# Mutating a minibinder against spectinomycin 9-adenylyltransferase

The target is spectinomycin 9-adenylyltransferase from Saccharibacillus.

Target sequence: MDKTRPKIILPDFRSRDADGRLGGEIREALKTAEELAARCLQALGDDVSCIYLHGSLAMGGFNPASSDIDLLVIVQASPSLEKLRDLTRLTLELHARLQAGRNIEYTVAEEKALQDVVYPTPAVYHYSSLHRPRYEADSSYLCARYEDPDLASQIVVAYERGFTLYGRPLRERMPAVSREVYVRSILHDVADAREAIVRNPMYVVLNLCRVLLFMQQGHVVSKKEGGEWGAAALPERRHIVQAALDVYTGAVAGPMSVPENALIDFAEEMLGRIAAEAQSGQEARF

Starting binder sequence: MRRSALAKRLAIPGVVIVRARAERSEDGSTVQISLRLRDDSGRLFYGSLYLDASDVDDDDLEALFR

A model of the two together, with the target as the first chain:
């Protein structure tokens, strides 16, 4: 008989709820994060060493209507394909019970990959709404055992702004990720912004602001924080950044009311500014 | 493995396969088909199918790369 089960520890966000009106939605999101972590432990067992919460639920700016619940899961050794298929089944069962529009996302990484994070970063397994249709359609499908161009940035966000749900704090398990590796990951994320801004304008506008802020000042920030900075720092583009913020925070139901040409011009300007910062950043500070 | 069965797995609504690549495991028992995928919003991502080697015809694999 198990003497004890590992305990999942939830952060106390009551001191962060300035209005108290989001408390119920944040509490439900944390309960979902707890259940997702428990299902990871159920499928992977003793392979799991740590689980971290990151994203907007961790950093602030969580929008109950649109924000993902984001985890990073660390394993001591890569699980078998059978365990990863069981993990997928348990994840799909949880996702099917969530309210419409609520999404979960997580990446599983091996502990040894954290000791010297490289770009792209080896990932053990990934689940997101992007993969859900194929996971549902084919039990042979896995997003697993690949080199992930986004994982380094997720690790940095978890390291700087995340919460430990299970195991020890991430800062006790790994050295800081190098600025060079992080920059490669975030630049990859915006490389196609000129095309992507038309299809997903809210995300791309805010992400360009986040990347520019990091390139200029070295701060790891949420989409909300990056947008707030961008609205102040880019007065001639404020209306575009504010429109993205309004959709992101739920002040306005999407889509953004910004002409396509203005969005493309914004992306081109921001990519130019980011490229200029990358060229001048030989004496980078992180 | 019949061509139509593999094509049916690849024709999942809402997700388009942009590119596929096959690799056999070191012991030859499994085939990993690595996929570059695009969703309805145009976002690109990666996935895999892990199949028993006995379920996969080499000719079907070659057809995937055309």
């Amino acid at each position: 008989m198990d003497k004890t089960r590992p305990k999942i520890i939830l952060p106390d966000f009551r001191s962060r709820d300035a209005d108290g009106r989001l408390g119920g939605e944040i509490r439900e999101a944390l309960k979902t994060a707890e259940e997702l972590a428990a299902r990871c432990l159920q499928a992977l067992g003793d392979d799991v060493s740590c689980i971290y919460l990151h994203g907007s639920l961790a950093m602030g700016g969580f929008n109950p209507a649109s924000s993902d619940i984001d985890l990073l899961v660390i394993v001591q050794a890569s699980p078998s394909l059978e365990k990863l298929r069981d993990l997928t089944r348990l994840t799909l069962e949880l996702h099917a019970r969530l309210q419409a529009g609520r999404n979960i996302e997580y990446t599983v990484a091996e502990e040894k990959a954290l000791q010297d994070v490289v770009y792209p970063t080896p990932a053990v397994y990934h689940y997101s709404s992007l993969h859900r249709p194929r996971y549902e359609a084919d039990s042979s499908y896995l997003c697993a055992r690949y080199e992930d161009p986004d994982l380094a940035s997720q690790i940095v966000v978890a390291y700087e702004r995340g919460f430990t749900l299970y195991g020890r704090p991430l800062r006790e398990r790994m050295p800081a990720v190098s600025r060079e590796v992080y920059v490669r990951s975030i630049l990859h994320d915006v490389a196609d912004a000129r095309e992507a801004i038309v299809r997903n304008p809210m995300y791309v506008v805010l992400n360009l602001c986040r990347v520019l802020l990091f390139m200029q000042q070295g701060h790891v920030v949420s989409k909300k924080e990056g947008g707030e900075w961008g609205a102040a720092a880019l007065p001639e583009r404020r209306h575009i950044v504010q429109a993205a913020l309004d959709v992101y925070t739920g002040a306005v139901a999407g889509p953004m009311s910004v002409p396509e040409n203005a969005l493309i011009d914004f992306a081109e300007e921001m990519l130019g500014r980011i490229a200029a910062e990358a060229q001048s950043g030989q004496e980078a500070r992180f | 493995m019949r061509r139509s069965a593999l094509a049916k797995r690849l024709a999942i609504p809402g997700v388009v396969i942009v590119r596929a690549r096959a690799e056999r495991s070191e012991d030859g028992s499994t085939v990993q088909i690595s996929l570059r995928l695009r969703d309805d919003s145009g976002r690109l991502f990666y996935g895999s199918l892990y199949l028993d080697a006995s379920d996969v015809d080499d000719d079907d694999l070659e057809a995937l790369f055309r």

All structures and outcomes here come from computation, and none has been measured in the lab.

## Ser41Thr

What does an extra methyl group do at Ser41? This binder loop residue makes a backbone hydrogen bond with the target's Arg199.

Result: Predicted affinity is essentially unchanged, and the parent sequence is kept. Thr41 only grazes target residues Arg199 and Asn200. The hydrogen bond disappears at no evident cost, so it probably contributes little.

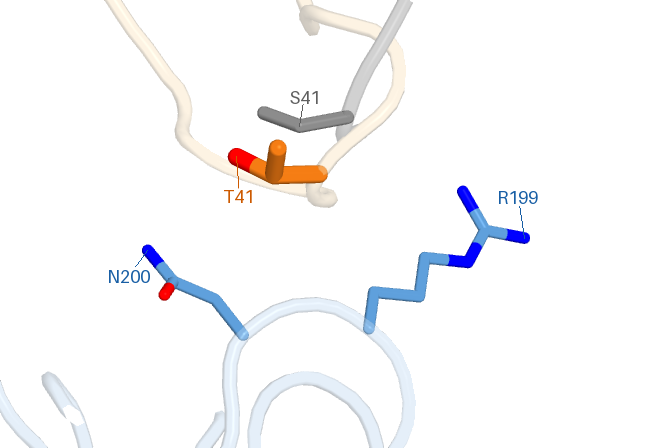
Ser41Thr beside target Arg199 and Asn200, with the old side chain gray, the new one orange and target residues blue. Only one of the repeated predictions is pictured each time, with dashes for its possible hydrogen bonds; a bond that most other predictions lack is treated as absent in the text.

## Tyr46Ala

How does the binder respond to trimming Tyr46 to alanine? The tyrosine sits on the third strand and has a backbone hydrogen bond with target His131.

Result: The mutant is a poorer predicted binder and is set aside. The model cannot place it on the target with confidence. Alanine keeps the same backbone, so the hydrogen bond alone does not explain the loss. The ring may help hold this strand in position.

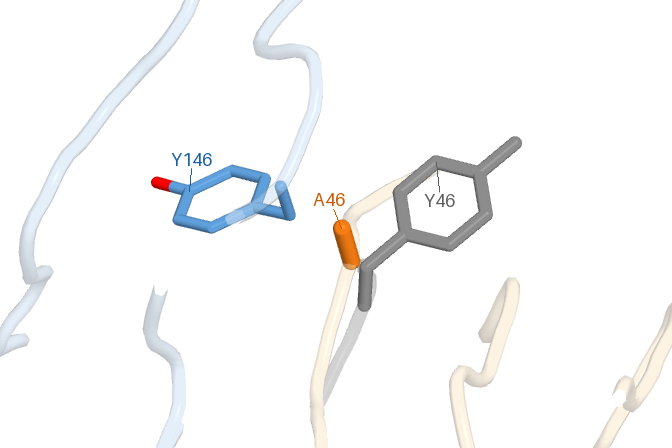
Tyr46Ala, shown with target Tyr146.

## Tyr50Phe

What happens when Tyr50, on the binder's third strand, loses its hydroxyl? It rests against target Leu81 and Leu142, makes a backbone hydrogen bond with Arg85 and pairs backbone to backbone with Ser140. It also hydrogen bonds to the backbone of Ala144.

Result: Predicted affinity increases greatly, and this mutant becomes the parent sequence. Phe50 keeps the contacts with both leucines, Arg85 and Ser140, and trades the Ala144 hydrogen bond for packing against Ala144 and Arg145. Elsewhere, binder Leu37 stops leaning on target Arg134.

A hydroxyl must shed water to enter an interface, and its new hydrogen bond does not always repay that cost. This leucine-lined site probably suits a purely nonpolar ring.

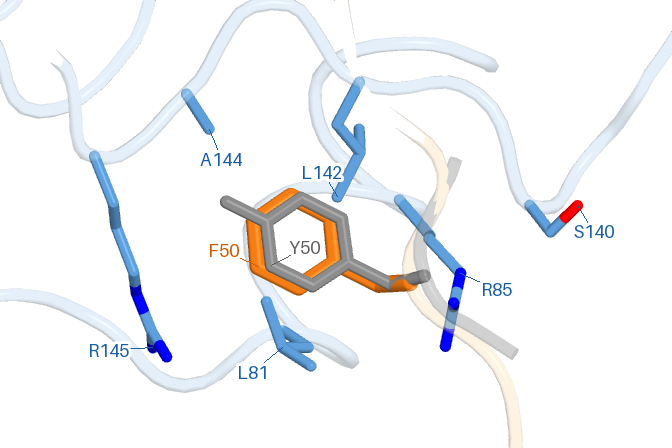
Tyr50Phe among target Leu81, Arg85, Ser140, Leu142, Ala144 and Arg145.

## Leu49Phe

What does an aromatic ring do at position 49? The binder's Leu49, also on the third strand, lies against target Tyr141.

Result: The calculation has no real preference, so leucine stays. Phe49 reaches target Asp138 and Ser140 as well as Tyr141. Those added neighbors are polar, and may offer a hydrophobic ring little.

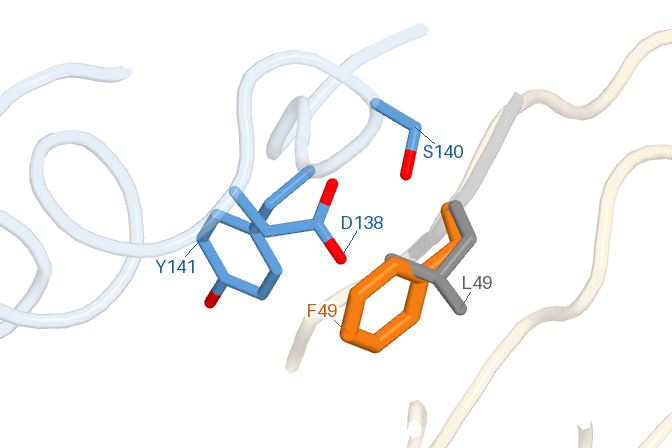
Leu49Phe with target Asp138, Ser140 and Tyr141.

## Leu10Val

Does side-chain size matter at Leu10? This residue in the binder's first helix has no consistent contact with the target.

Result: Mutant and parent perform alike in silico, and the mutation is not kept. Val10 makes no lasting contact either. A smaller hydrophobic residue apparently fills the role just as well.

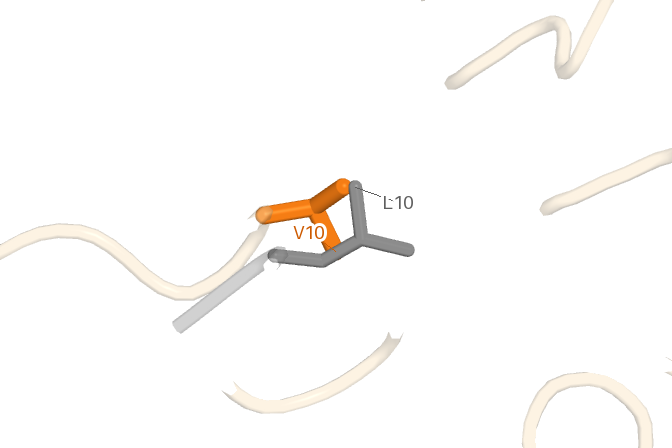
Leu10Val, with no target residue near enough to be drawn.

## Gly47Asp

What follows from giving position 47 a short, acidic side chain? The binder's Gly47, on the third strand, brushes target Tyr141 and Leu142.

Result: The mutant is expected to be a much weaker binder and is dropped. No reliable bound arrangement emerges. Glycine likely lets the strand lie close to the target loop, where an added side chain would get in the way.

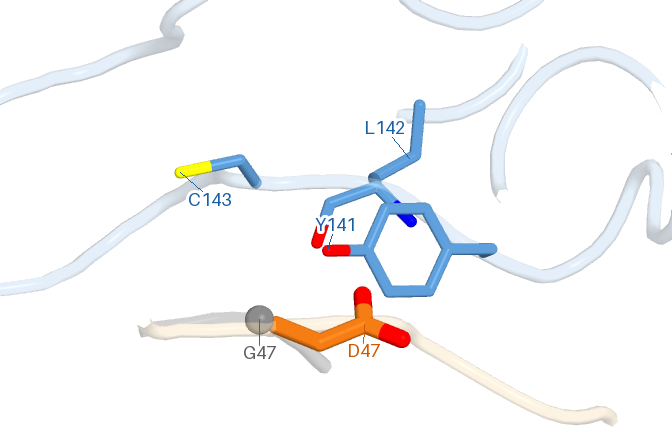
Gly47Asp overlaid on the parent's pose, with target Tyr141, Leu142 and Cys143.

## Gln32Asn

What is the effect of shortening Gln32 by one methylene? From the binder's second strand, it makes only glancing contact with target Ala144 and Arg145.

Result: The calculation strongly disfavors this mutant, and glutamine remains. Asn32 has no persistent target contact, but losing so light a touch hardly explains so large a drop. Asparagine is generally less suited to β-strands, so the cause may lie in the binder's own fold.

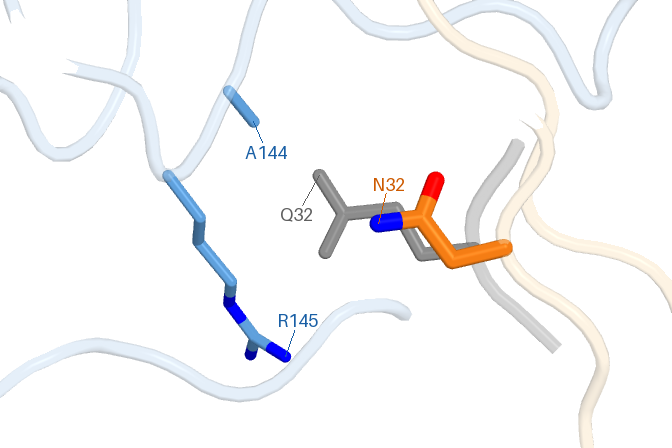
Gln32Asn near target Ala144 and Arg145.

## Tyr46His

How does a smaller ring fare at position 46? In the current parent sequence, binder Tyr46 packs against target Tyr146.

Result: Predicted affinity holds about steady, and tyrosine is retained. His46 still meets Tyr146 and also contacts target Cys143. Set beside the alanine mutant, this suggests that having a ring matters more than having tyrosine in particular.

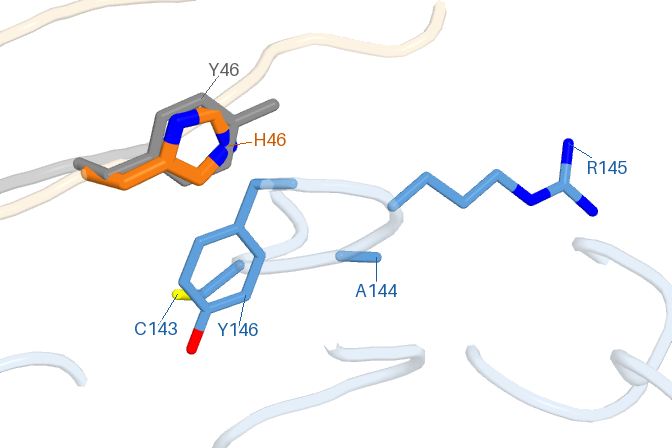
Tyr46His alongside target Cys143, Ala144, Arg145 and Tyr146.

## Leu37Glu

What does a negative charge do at position 37? Leu37, on the binder's second strand, is now only in faint contact with target Tyr141.

Result: The mutant outperforms the parent in silico and becomes the new parent sequence, carrying Phe50 along. Glu37 lies against target Arg134 and forms a salt bridge with it. Pairing opposite charges is the likely source of the gain.

Other contacts shift too. Binder Leu10 and Tyr46 gain backbone hydrogen bonds with target Arg134 and His131, respectively, and binder Asp39 settles against target Leu130. Phe50 gives up its packing on Ala144 and Arg145.

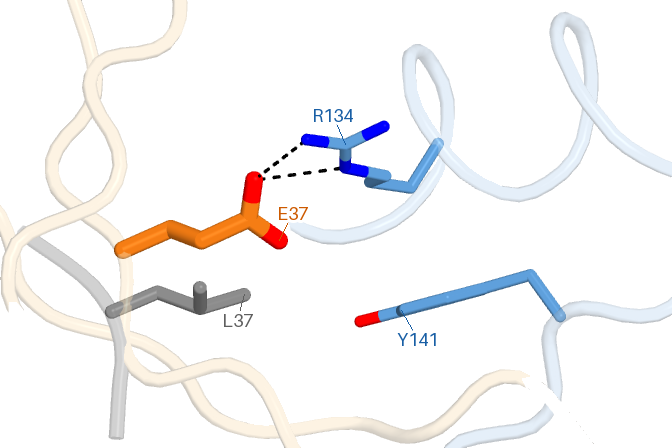
Leu37Glu with target Arg134 and Tyr141.

## Arg43Asn

What changes when a neutral amide replaces Arg43? This residue on the binder's third strand rests on target Leu130.

Result: The mutant is predicted to bind about as well as the parent, which stays in place. Asn43 preserves the Leu130 contact and adds a hydrogen bond to target Asn200. That bond may simply replace one with water, and the positive charge seems dispensable.

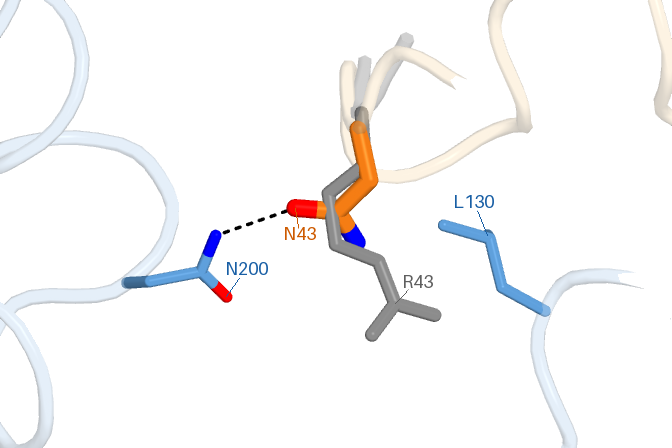
Arg43Asn with target Leu130 and Asn200.

## Ile12Phe

How does a bulkier hydrophobic residue behave at position 12? Ile12, in a binder loop, sits against Pro133, Arg134 and Ala137 on a target helix.

Result: Predicted affinity decreases, so isoleucine stays. Phe12 touches the same residues. Binder Phe50 regains target Ala144 and Arg145, while binder Glu37 and Leu49 lose their packing on Arg134 and Asp138, respectively. The larger ring may nudge the binder into a less favorable position.

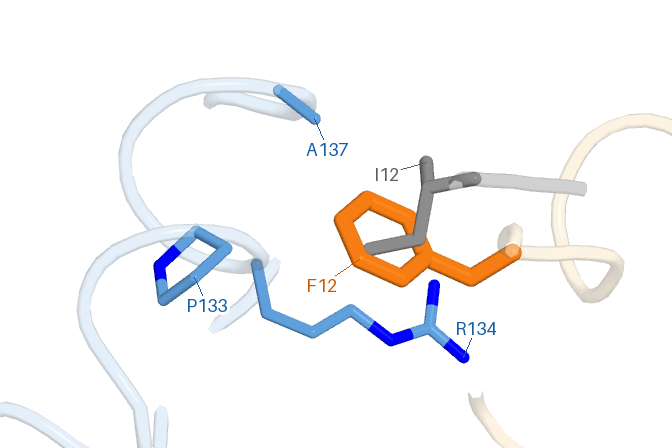
Ile12Phe against target Pro133, Arg134 and Ala137.

## Val15Glu

What happens with a glutamate at position 15? Val15, on the binder's first strand, just reaches target Pro133 and Arg134.

Result: This mutant is a far poorer predicted binder and is discarded. Glu15 does form a salt bridge with Arg134, and binder Tyr46, Leu49 and Phe50 pick up target Pro149, Ser140 and Ala144, respectively. However, Glu37 no longer packs against Arg134, Tyr46 loses a backbone hydrogen bond with target Tyr141, and Leu49 leaves Asp138.

The two glutamates may compete for one arginine, or the binder's fold may need the hydrophobic valine. A new salt bridge is no guarantee of a better design.

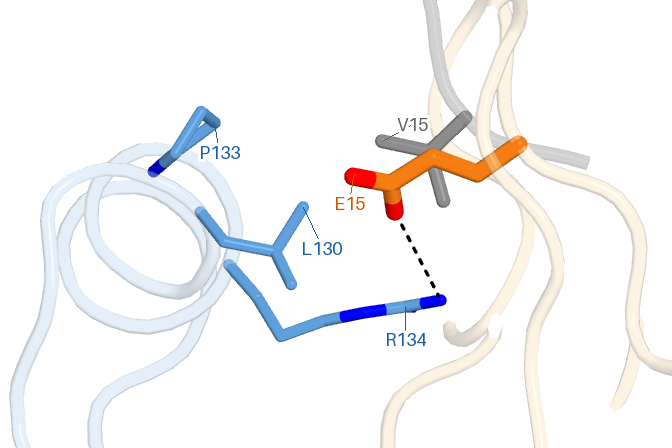
Val15Glu near target Leu130, Pro133 and Arg134.

## Leu10Asp

What does an acidic residue do at position 10? In the current parent sequence, binder Leu10 has a backbone hydrogen bond with target Arg134.

Result: The mutant underperforms in silico and is not carried forward. Asp10 is left with only marginal contact to Arg134, and binder Leu49 loses its packing on target Asp138. Since valine was tolerated earlier, hydrophobic character here may help position the helix.

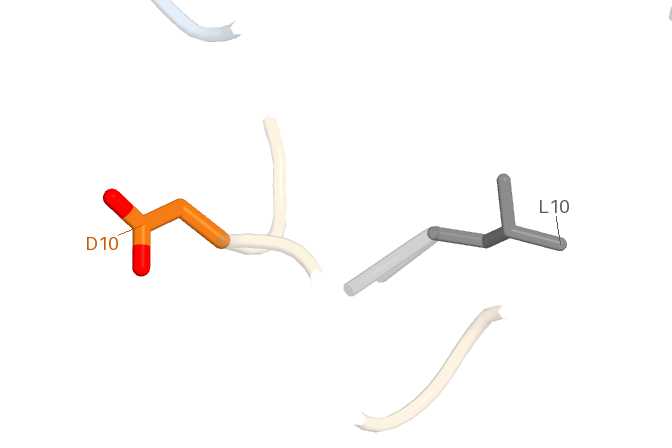
Leu10Asp with the parent binder overlaid on the mutant's pose, and no target residue close enough to show.

## Gly47Glu

How does a longer acidic side chain fare at position 47? Binder Gly47 now skims target Tyr141, Leu142 and Cys143.

Result: Predicted affinity falls sharply, and glycine is kept. As with aspartate, the model finds no convincing way to dock the binder. Extra length and flexibility apparently do not relieve the crowding.

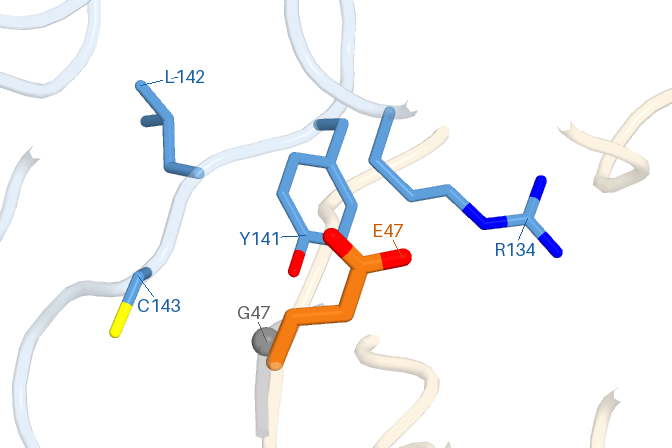
Gly47Glu overlaid on the parent's pose, with target Arg134, Tyr141, Leu142 and Cys143.

## Tyr46Trp

What about a larger ring at position 46? Binder Tyr46 currently packs against target Tyr146 and has backbone hydrogen bonds with His131 and Tyr141.

Result: The mutant is neither favored nor disfavored by the calculation, and the parent sequence stands. Trp46 retains all these interactions and adds target Cys143, while binder Glu37 loses its packing on Arg134. The site seems to accept rings of several sizes without rewarding bulk.

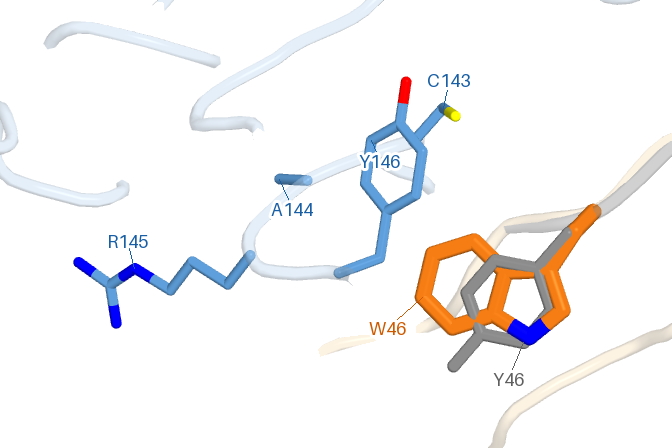
Tyr46Trp alongside target Cys143, Ala144, Arg145 and Tyr146.

## Gly47Tyr

How does an uncharged aromatic residue behave at position 47? The binder's glycine lightly contacts target Tyr141, Leu142 and Cys143.

Result: Much weaker binding is predicted, and the mutant is rejected. Once again, no dependable complex is found. A neutral ring fails as both acids do, which points to lack of space more than to charge.

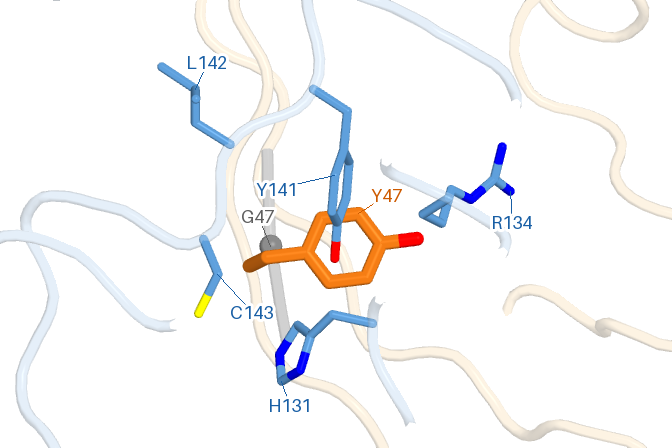
Gly47Tyr overlaid on the parent's pose, with target His131, Arg134, Tyr141, Leu142 and Cys143.

## Glu37Met

What happens when position 37 keeps a long side chain but loses its charge? Binder Glu37 packs against target Arg134 and forms a salt bridge with it.

Result: The mutant is expected to be a weaker binder, so glutamate stays. Met37 lies against Arg134 and Tyr141 but cannot make the salt bridge. Binder Tyr46 also loses its backbone hydrogen bonds with target His131 and Tyr141, and Leu49 loses Asp138. Glutamate beats both leucine and methionine here, which suggests that the charge matters.

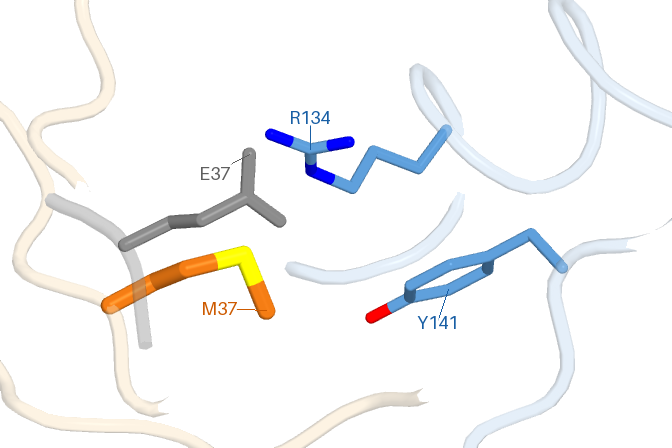
Glu37Met with target Arg134 and Tyr141.

## The best design

The best design combines Tyr50Phe and Leu37Glu. It is a far better predicted binder than the starting sequence, and its interface is modelled with confidence.

Final binder sequence: MRRSALAKRLAIPGVVIVRARAERSEDGSTVQISLRERDDSGRLFYGSLFLDASDVDDDDLEALFR

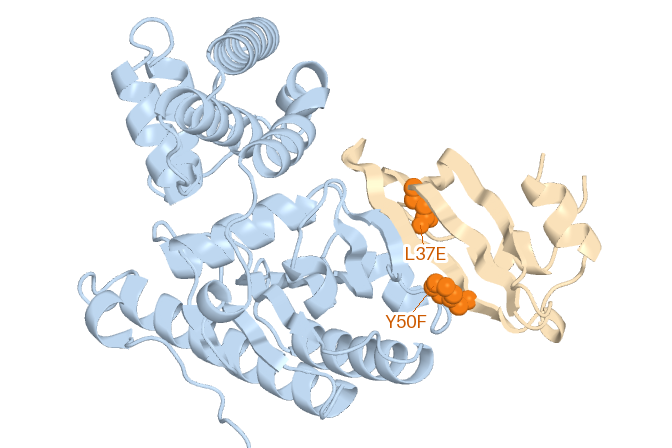
The whole final complex, with the target pale blue, the binder pale orange and the mutated side chains as orange spheres.

## What this target wants from a binder

The predictions favor a binder strand running along the target's loop, with binder Ser48 and Phe50 pairing backbone to backbone with target Leu142 and Ser140. On that strand, they favor phenylalanine over tyrosine at position 50, against target Leu81 and Leu142, along with glycine at 47 and a ring at 46, beside target Tyr146.

Target Arg134 is the other focus. The calculation prefers glutamate at binder position 37 to pair with it, and modest hydrophobic residues nearby: leucine or valine at 10, isoleucine at 12 and valine at 15. Binder Arg9 forms a salt bridge with target Asp138, and binder Phe45 packs against Leu130 and His131, though neither was varied.

The changes to avoid, by these predictions, are added bulk at binder positions 47 and 12, acids at 10 and 15, loss of the ring at 46 or the charge at 37, and asparagine in place of Gln32. Positions 41, 43 and 49 tolerate the substitutions tried, but their new contacts bring no predicted gain.